# An antibody Fv against a bacterial CSD domain-containing protein

The target was a bacterial CSD domain-containing protein, with the sequence: MARGRVKRFDEKKGYGFIEWEGGGPDVFVHYSDIVGEGYRSLSPGDEVEFDLAEGEKGPKALNVRKINSEE

The starting antibody Fv, numbered sequentially along each chain, was: VH: QVQLVQSGAEVKKPGSSVKVSCKASGGDYDLPDASWVRQAPGQGLEYLGYINPGAGFLNYNEKFKGRVTITADKSTSTAYMELSSLRSEDTAVYYCARYGFPETSYDELELVWGQGTMVTVSS VL: DVVMTQSPLSLPVTLGQPASISCRSSQSLLDSDGDFELNWFQQRPGQSPRRLIYKASNRASGVPDRFSGSGSGTDFTLKISRVEAEDVGVYYCMQESKGIETFGQGTKLEIK

Backbone model:
């Protein structure tokens, strides 16, 4: 389980990048890999947790969830 | 690798409607987003609209004043564009285009084009 | 709507020589993210368009490095360092920074 902060997200095209707390290259995120209901998008500055995966095209985030201060 | 296959050429009478399909195959995801662009004979490119059903986004070129309807069917990975109240000036090749990932990185979604669909409106 | 104006509209070039195409927008293409969403497309005779350049200066995957884009604000340029026979076709700029997407008129590149 990795943590990071959303750097940018294109709501129209449904993809973006996360700055990973562990450092290294920005991590790609696609809307289909965001956990949730209804619209699945992110905003710059959102804190997230995710499964970091390494693919042919570089690192990507799976099972992306916004970190909520509530319990 | 994403490939887009559009429906075949159509000949229509003025006042009728045409519905062009764009089926996606290959690629990293199965929900079709699509841009629709047309090109009249000997003319440049003209934007019609865009749909991304996964992101809940849909827009249209206001020039067409509600004559264009863009939809998608997830179960068949197919996007559709319907143009109603056809006029002779709607004679054009209609293209769909879709974002897909390059083979080398996630840094930019590529824009892949279908083969085009000729629609001829004649009286 | 943002009007995109290309120059020249017809561009005959000797094989192996450089080519340059200008695109001017009716308003600044600087978006809220600080980017210029200015694209260049190539349409070879009888084919669908193909994206060459995105965000004004980034070469799309699989595009030869003889193609380059530059510019900012309202003025943008596509350059081909050495024209090859396969470069024949019509080139379009297109903006997606402001409002709906709009295209330039096209520039027809021919080998003379």
């Amino acid at each position: 389980m990795a943590r990071g902060r959303v750097k940018r997200f294109d709501e129209k095209k449904g993809y973006g990048f996360i700055e990973w707390e562990g450092g290294g290259p920005d991590v790609f995120v696609h809307y289909s890999d965001i956990v949730g209901e209804g619209y699945r998008s992110l905003s710059p500055g959102d804190e997230v947790e995710f499964d970091l995966a390494e693919g042919e095209k570089g690192p990507k985030a799976l099972n992306v969830r916004k970190i909520n201060s509530e319990e | 690798q994403v490939q887009l296959v559009q429906s075949g050429a159509e000949v229509k009478k003025p006042g009728s409607s045409v519905k062009v399909s764009c089926k996606a195959s290959g690629g990293d995801y199965d929900l079709p987003d699509a841009s629709w662009v047309r090109q009249a004979p000997g003319q440049g490119l003209e934007y019609l609209g865009y749909i991304n059903p996964g992101a809940g986004f849909l827009n249209y070129n206001e020039k067409f004043k509600g004559r264009v309807t863009i939809t998608a069917d997830k179960s068949t990975s197919t996007a559709y564009m319907e143009l109603s109240s056809l006029r002779s000036e709607d004679t054009a090749v209609y293209y769909c285009a879709r974002y897909g990932f390059p083979e080398t990185s996630y840094d930019e979604l590529e824009l892949v084009w279908g083969q085009g669909t000729m629609v001829t409106v004649s009286s | 709507d943002v009007v995109m104006t290309q120059s020249p509209l017809s561009l005959p070039v000797t094989l192996g020589q450089p080519a340059s195409i200008s695109c001017r927008s009716s308003q600044s293409l600087l978006d809220s993210d600080g980017d210029f969403e200015l694209n260049w497309f190539q349409q070879r005779p009888g084919q669908s368009p193909r994206r060459l350049i995105y965000k004004a200066s980034n070469r799309a995957s699989g595009v030869p490095d003889r193609f380059s884009g530059s510019g900012s604000g309202t003025d943008f340029t596509l350059k081909i360092s050495r024209v090859e026979a396969e470069d024949v076709g019509v080139y379009y700029c297109m903006q997606e920074s402001k409002g709906i997407e709009t295209f330039g008129q096209g520039t027809k590149l021919e080998i003379k």

All structures and binding outcomes here were computed, and none was measured.

## Candidate 1

Heavy-chain N59T replaced a CDR-H2 asparagine that had no lasting contact with the target. The candidate was expected to bind about as avidly as the starting design. Thr59 also stayed out of contact, so exchanging these small polar residues probably mattered little. The mutation was not kept.

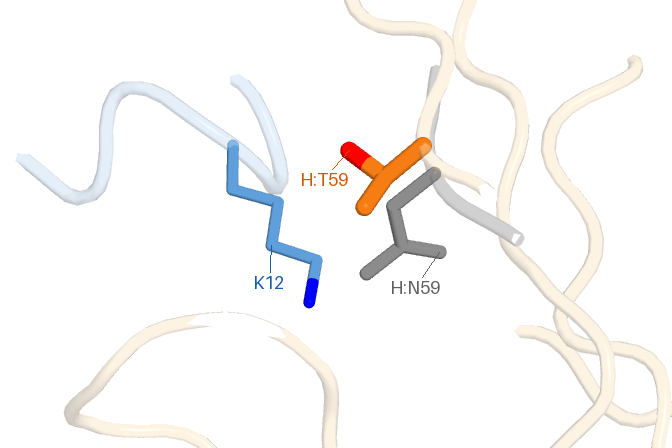
Heavy-chain N59T with target Lys12, showing the old side chain in gray, the new one in orange and the target in blue. In every panel, a dashed line is a polar contact in that particular model; the text follows the consensus of the predictions, so the two can differ.

## Candidate 2

Heavy-chain N52D changed a CDR-H2 asparagine that hydrogen-bonded to the backbone of target Lys12 and Lys13. With it applied, predicted binding was reduced. Asp52 only grazed target Lys12 and Tyr31. An amide can donate hydrogen bonds to backbone carbonyls and a carboxylate cannot, which likely explained the loss despite the nearby positive charges. Asn52 stayed.

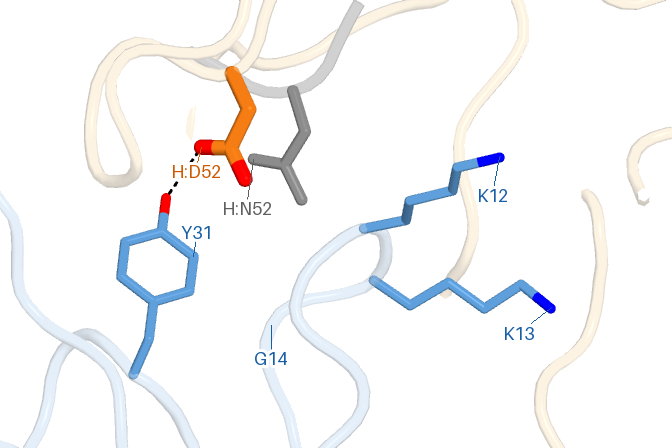
Heavy-chain N52D with target Lys12, Lys13, Gly14 and Tyr31.

## Candidate 3

Heavy-chain L109I altered a CDR-H3 leucine resting against target Tyr15. In the model, it appeared to leave the antibody no better or worse at binding. Ile109 still met target Tyr15 and also reached Lys13, suggesting that either hydrophobic isomer could serve. Leu109 was retained.

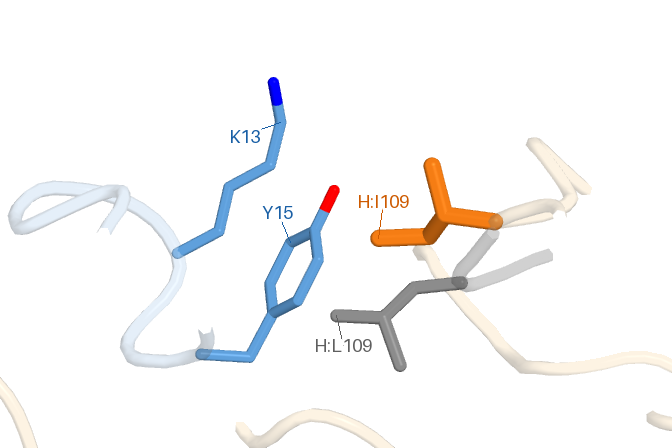
Heavy-chain L109I with target Lys13 and Tyr15.

## Candidate 4

Heavy-chain N59E, D107M and E108Y came together. Of the old residues, only Asp107 in CDR-H3 reached the target, brushing Phe17. The prediction, in short, was little change in binding.

Met107 lay against target Phe17, Glu59 skimmed target Lys12, and Tyr108 found no stable partner. Heavy-chain Phe101 left target His30. Gains and losses may have cancelled, and none of the mutations was kept.

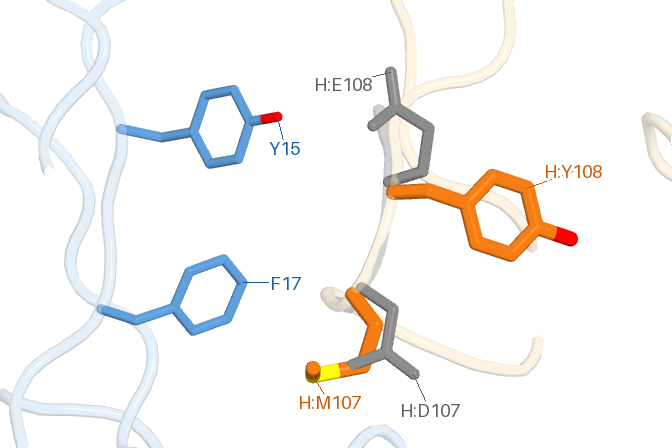
Heavy-chain D107M and E108Y with target Tyr15 and Phe17.

## Candidate 5

Heavy-chain P32F replaced a CDR-H1 proline that made no consistent target contact. Here the mutation raised predicted binding.

Phe32 made no such contact either. Heavy-chain Tyr29 and Phe101 lost their packing against target His30, as did heavy-chain Leu31 against target Tyr31, so the contacts did not explain the gain. Removing proline's backbone constraint may have let the loop settle differently. This became the best design so far.

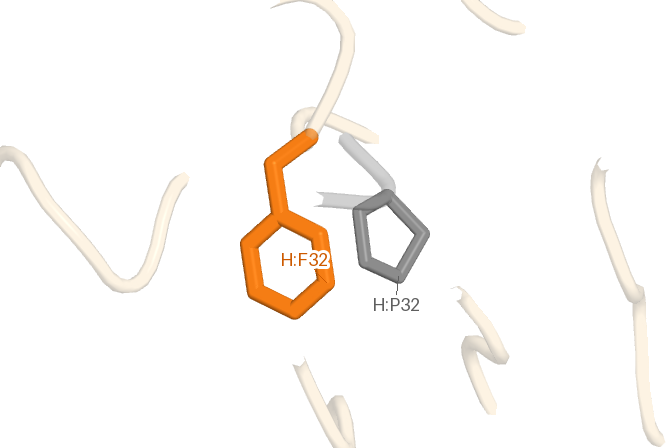
Heavy-chain P32F, with the old binder laid onto the new pose and no target residue near enough to draw.

## Candidate 6

Heavy-chain D30N was combined with light-chain I100P and E101D. Asp30 had grazed target His30, Ile100 had no regular contact, and Glu101 formed a salt bridge with target Lys12. On a first reading of the model, the set seemed to hurt binding.

Asp101 preserved the bridge, and neither Asn30 nor Pro100 engaged the target. Heavy-chain Tyr29 even gained contacts with target His30 and Asp33, and heavy-chain Tyr106 with target Lys60. These contacts left the decline unexplained, although proline may have strained CDR-L3. The set was dropped.

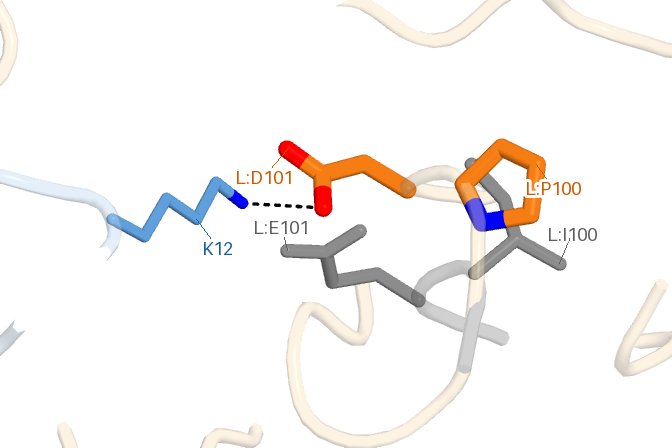
Light-chain E101D and I100P with target Lys12.

## Candidate 7

Heavy-chain Y29V, D30S and F57E were tried next. Tyr29 had no stable contact at this stage, Asp30 brushed target His30, and Phe57 lay against target Lys12. The candidate was expected to bind less avidly than the best design so far.

None of the new residues held a contact, and light-chain Glu101 lost its bridge to target Lys12, though heavy-chain Phe101 reached target Lys57. Disturbing the residues around Lys12 was a plausible cause, but no single mutation could be blamed. All were discarded.

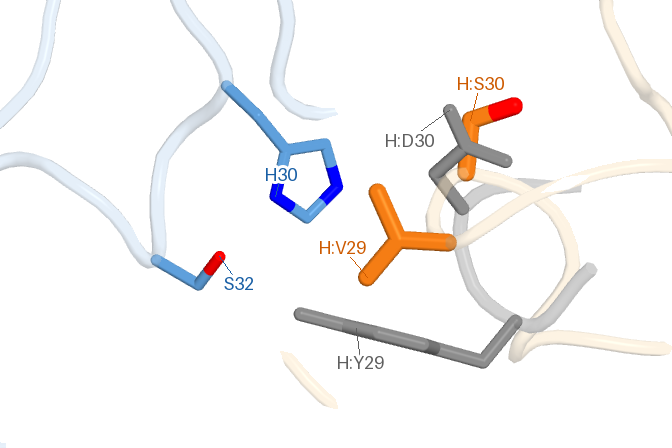
Heavy-chain D30S and Y29V with target His30 and Ser32.

## Candidate 8

Heavy-chain Y50W and F101D accompanied light-chain E96W. Tyr50 had rested on target Lys12 and Phe101 on target Tyr15 and Phe28, while Glu96 formed a salt bridge with target Lys13. With these applied, predicted binding was greatly reduced.

The antibody could not be placed reliably on the target, so its new contacts were unknown. Enlarging one ring, putting a charge against aromatic residues and removing a salt bridge were probably too disruptive together. The candidate was set aside.

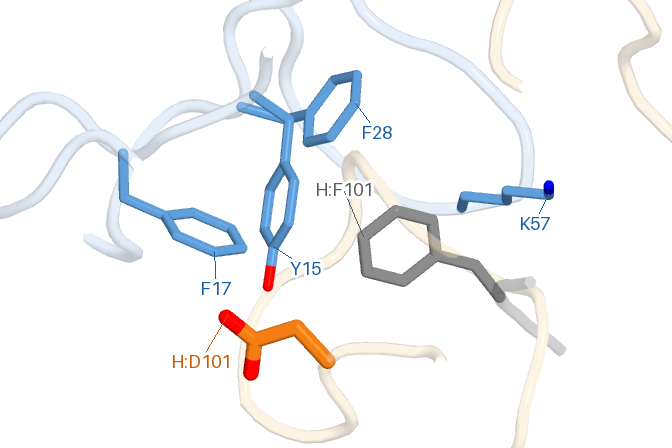
Heavy-chain F101D, with the variant laid onto the earlier design's pose beside target Tyr15, Phe17, Phe28 and Lys57.

## Candidate 9

Heavy-chain Y106M replaced a CDR-H3 tyrosine nestled against target Phe17, Phe28 and Lys57. In the model, it appeared to leave the antibody far worse at binding. Met106 held none of those contacts, and new packing between heavy-chain Leu31 and target His30 did not compensate. A broad, rigid ring likely suited this aromatic surface better than a flexible chain. Tyr106 stayed.

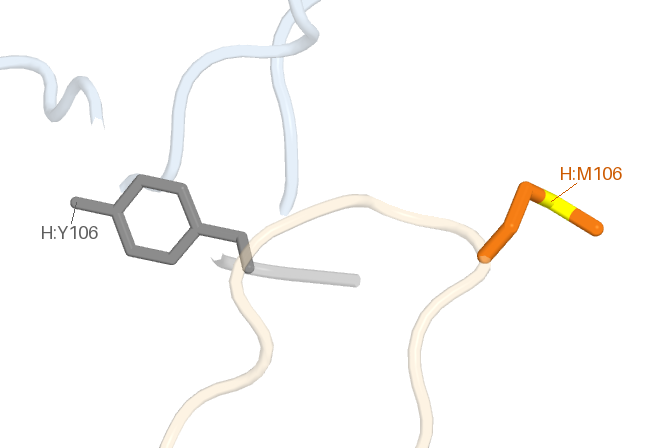
Heavy-chain Y106M, with the old binder laid onto the new pose and no target residue within drawing range.

## Candidate 10

Heavy-chain D30T and D107Y were joined by light-chain D33Y. Asp30 had lightly touched target His30, Asp107 had no persistent contact, and Asp33 skimmed target Arg8 and Pro44. The prediction, in short, was better binding.

Tyr107 packed against target Phe17 and hydrogen-bonded to the backbone of Asp26. Light-chain Tyr33 covered target Arg8 and Pro44 and bonded to the backbone of Phe9. Heavy-chain Thr30 and Leu31 used their own backbones to bond to target His30 and Tyr31, respectively. The tyrosines plausibly helped by combining packing with hydrogen bonding, although this candidate did not separate the three effects. It became the best design so far.

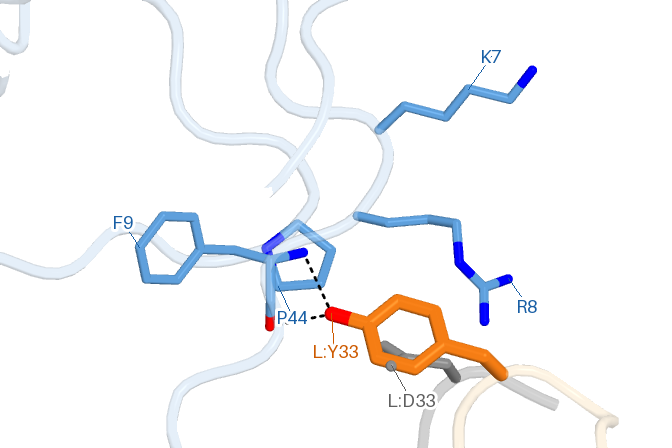
Light-chain D33Y with target Lys7, Arg8, Phe9 and Pro44.

## Candidate 11

Heavy-chain L31N, A34N and S105T followed. Leu31 had packed against target Lys13 and Tyr15, besides making its backbone bond to target Tyr31. Ala34 had no regular contact, and Ser105 grazed target Lys57. Here the mutations lowered predicted binding.

Neither asparagine engaged the target, while Thr105 touched it as lightly as serine had. Heavy-chain Thr30 lost its bond to target His30, and heavy-chain Tyr106 left target Phe17. Losing the hydrophobic leucine was a likely, though unisolated, cause. None was kept.

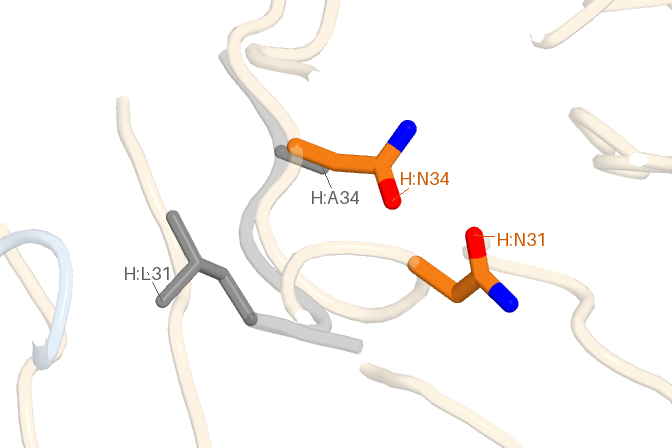
Heavy-chain L31N and A34N, with the old binder laid onto the new pose and no target residue close enough to show.

## Candidate 12

Heavy-chain A55T, Y99P and S105T were made together. Ala55 had faint contacts with target Glu11, Lys12, Gly14, Tyr31 and Tyr39. Tyr99 leaned on target Lys13, and Ser105 brushed target Lys57. The candidate was expected to bind more avidly than the best design so far.

Thr55 packed against target Lys12 and hydrogen-bonded to its backbone, whereas Pro99 and Thr105 made no lasting contact. The antibody also shifted on the target. Heavy-chain Tyr29 met target Phe28 and Lys60, while heavy-chain Asp28 gave up its bridge to target Lys57 and approached the like-charged Glu56. Heavy-chain Thr30 lost its bond to target His30, and heavy-chain Leu31 left target Lys13. The new hydroxyl, a reshaped CDR-H3 or both may have produced the gain. All three mutations were carried forward.

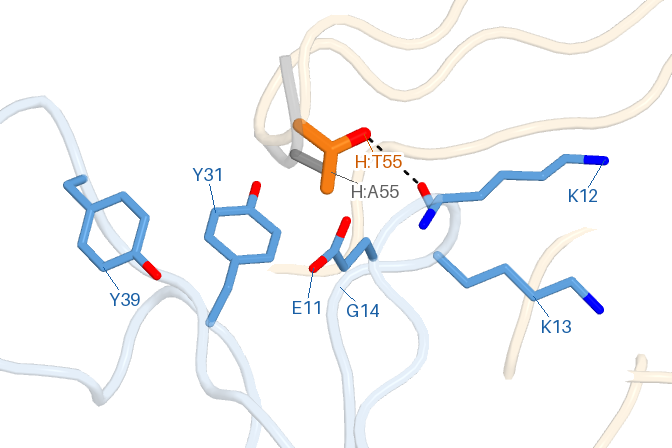
Heavy-chain A55T with target Glu11, Lys12, Lys13, Gly14, Tyr31 and Tyr39.

## Candidate 13

Heavy-chain Y107D restored the original aspartate. By now Tyr107 hydrogen-bonded to target Lys7 and Asp26 and packed against both, as well as Arg8 and Phe17. With the reversion applied, predicted binding was sharply reduced.

Asp107 merely grazed target Phe17, and new contacts from heavy-chain Tyr106 to target Phe17, Asp26 and Val27 did not make up the difference. This single mutation isolated the value of Tyr107, whose ring and hydroxyl probably spanned a surface that aspartate was too short to cover. The tyrosine was retained.

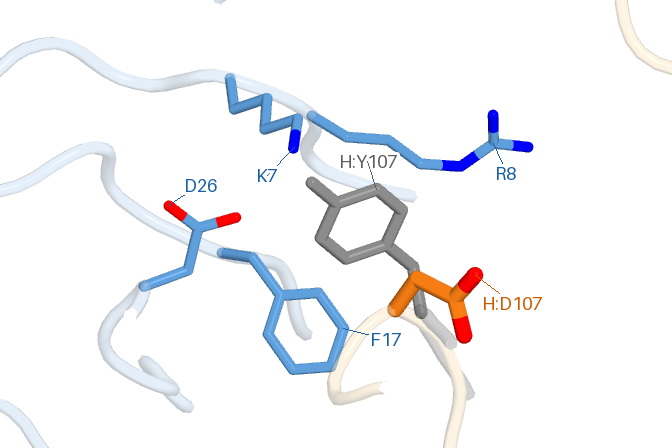
Heavy-chain Y107D with target Lys7, Arg8, Phe17 and Asp26.

## Candidate 14

Heavy-chain F57T removed a CDR-H2 ring that lay against target Lys12. In the model, the antibody appeared to bind neither better nor worse. Thr57 still packed against that lysine, unlike the glutamate of candidate 7, suggesting that a modest uncharged side chain sufficed. Phe57 remained in place.

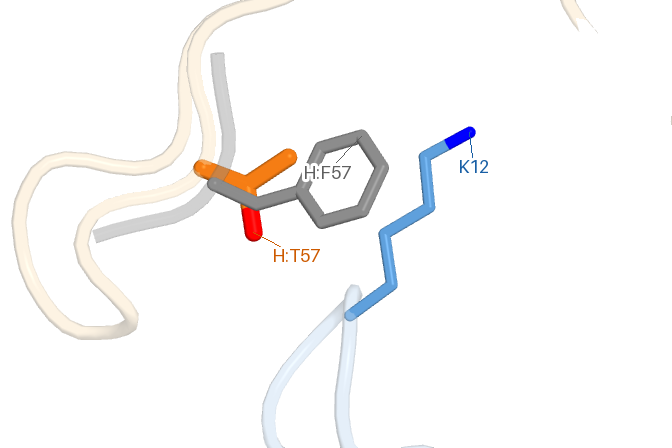
Heavy-chain F57T with target Lys12.

## Candidate 15

Heavy-chain L31D changed a CDR-H1 leucine that now rested on target His30. The prediction, in short, was much worse binding.

Asp31 kept that packing and added hydrogen bonds to target His30 and Tyr31. However, heavy-chain Tyr29 left target Lys60, and heavy-chain Glu108 lost its bond to target Tyr15. Stripping water from a carboxylate may have cost more than the new bonds returned. A preference for a hydrophobic residue here would also fit candidate 11. Leu31 stayed.

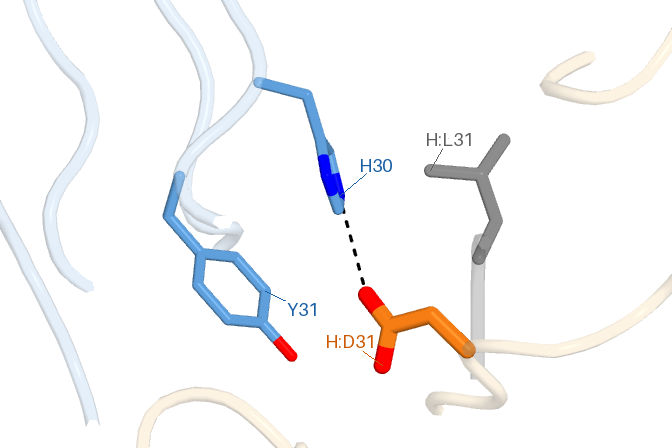
Heavy-chain L31D with target His30 and Tyr31.

## Candidate 16

Heavy-chain G54Y and Y107M were combined with light-chain Y33W. Gly54 had skimmed target Tyr31, and Tyr107 engaged target Lys7, Arg8, Phe17 and Asp26. Tyr33 lay on target Arg8 and Pro44 and bonded to the Phe9 backbone. On a first reading of the model, the set seemed to hurt binding.

All three new residues packed: Tyr54 against target His30, Tyr31 and Ser32, Met107 against target Lys7, Arg8 and Phe17, and Trp33 against target Arg8, Phe9 and Pro44. Yet the hydrogen bonds of both replaced tyrosines vanished, as did the contact of heavy-chain Tyr29 with target Lys60. Added bulk apparently could not replace those interactions, and the set was dropped.

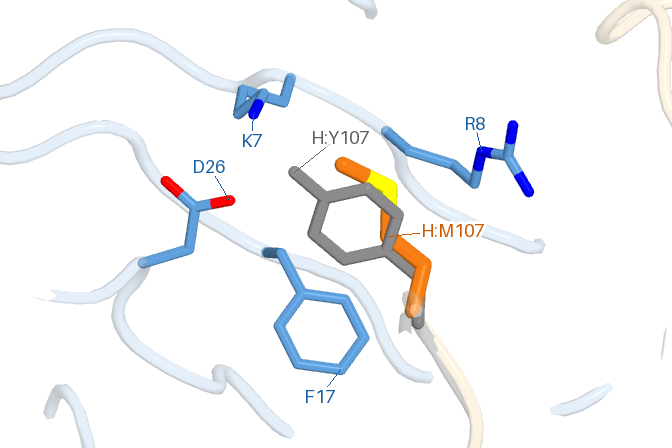
Heavy-chain Y107M with target Lys7, Arg8, Phe17 and Asp26.

## Candidate 17

Heavy-chain E108L replaced a CDR-H3 glutamate that hydrogen-bonded to target Tyr15. Here the mutation lowered predicted binding steeply.

Leu108 packed against target Tyr15 and Phe28, and the antibody moved. Light-chain Asp31 and Glu37 gained salt bridges with target Arg8, while heavy-chain Tyr29 left target Phe28 and Lys60. The lost hydrogen bond may have anchored the previous pose. Consistent with that, the set containing E108Y had been tolerated in candidate 4, before the bond existed. Glu108 was kept.

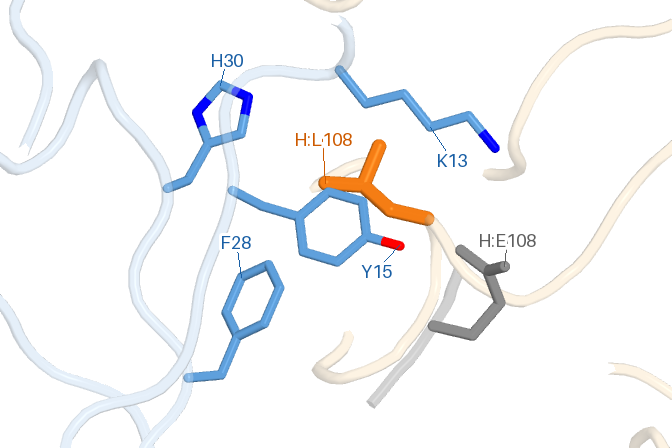
Heavy-chain E108L, with the old binder laid onto the new pose beside target Lys13, Tyr15, Phe28 and His30.

## Candidate 18

Heavy-chain E110Y changed a CDR-H3 glutamate that formed a salt bridge with target Lys57. As modelled, it seemed to hurt binding badly. Tyr110 found no stable partner, the pose changed, and heavy-chain Tyr29 again left target Phe28 and Lys60. The charge pair had probably helped to orient the antibody. The mutation was not adopted.

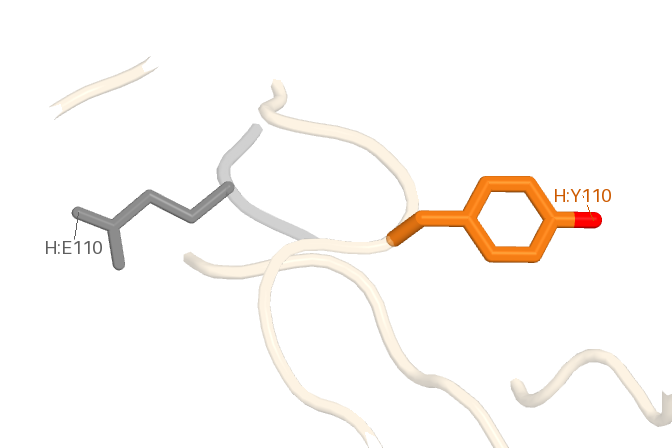
Heavy-chain E110Y, with the old binder laid onto the new pose and no target residue near enough to draw.

## What the target wanted from a binder

Candidate 12 was the best design overall, with a confidently modelled interface and far better predicted binding than the start. It carried heavy-chain D30T, P32F, A55T, Y99P, S105T and D107Y, together with light-chain D33Y.

Its sequence was: VH: QVQLVQSGAEVKKPGSSVKVSCKASGGDYTLFDASWVRQAPGQGLEYLGYINPGTGFLNYNEKFKGRVTITADKSTSTAYMELSSLRSEDTAVYYCARPGFPETTYYELELVWGQGTMVTVSS VL: DVVMTQSPLSLPVTLGQPASISCRSSQSLLDSYGDFELNWFQQRPGQSPRRLIYKASNRASGVPDRFSGSGSGTDFTLKISRVEAEDVGVYYCMQESKGIETFGQGTKLEIK

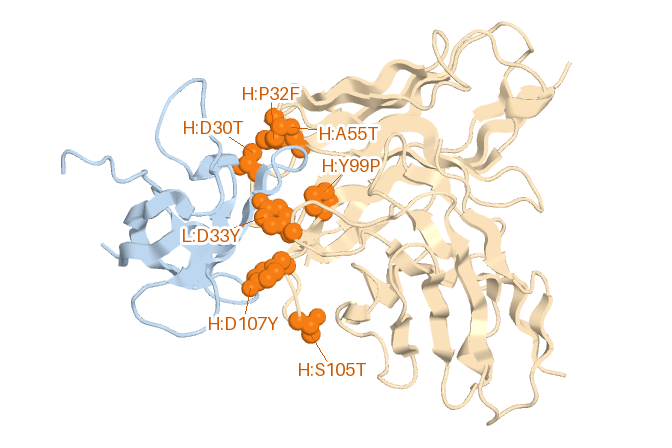
The whole final complex, with the target in pale blue, the binder in pale orange and side chains that differ from the start as orange spheres.

The predictions favored tyrosines that both packed and hydrogen-bonded around target Lys7, Arg8, Phe9, Phe17 and Asp26. The evidence was direct for heavy-chain Tyr107 and came only from combinations for light-chain Tyr33. Elsewhere on the heavy chain, they favored Glu108 as a hydrogen-bond partner for target Tyr15, Glu110 as a countercharge to target Lys57, and hydrophobic Leu31 against target His30. Heavy-chain Tyr106 mattered in the earlier pose in which it was tested, and heavy-chain Phe32 was preferred to proline without any lasting contact.

Around target Lys12 and Lys13, the favored design placed hydrogen-bond donors at heavy-chain 52 and 55, packing side chains at heavy-chain 50 and 57, and acids at light-chain 96 and 101. There was room for threonine at heavy-chain 57 and, in the starting design, isoleucine at heavy-chain 109.

The predictions disfavored aspartate at heavy-chain 31, 52 and 107, methionine at 106, and leucine at 108 or tyrosine at 110 in place of the engaged glutamates. Despite the many basic residues on this face of the target, acids were not favored indiscriminately, and extra contacts alone did not reliably improve predicted binding.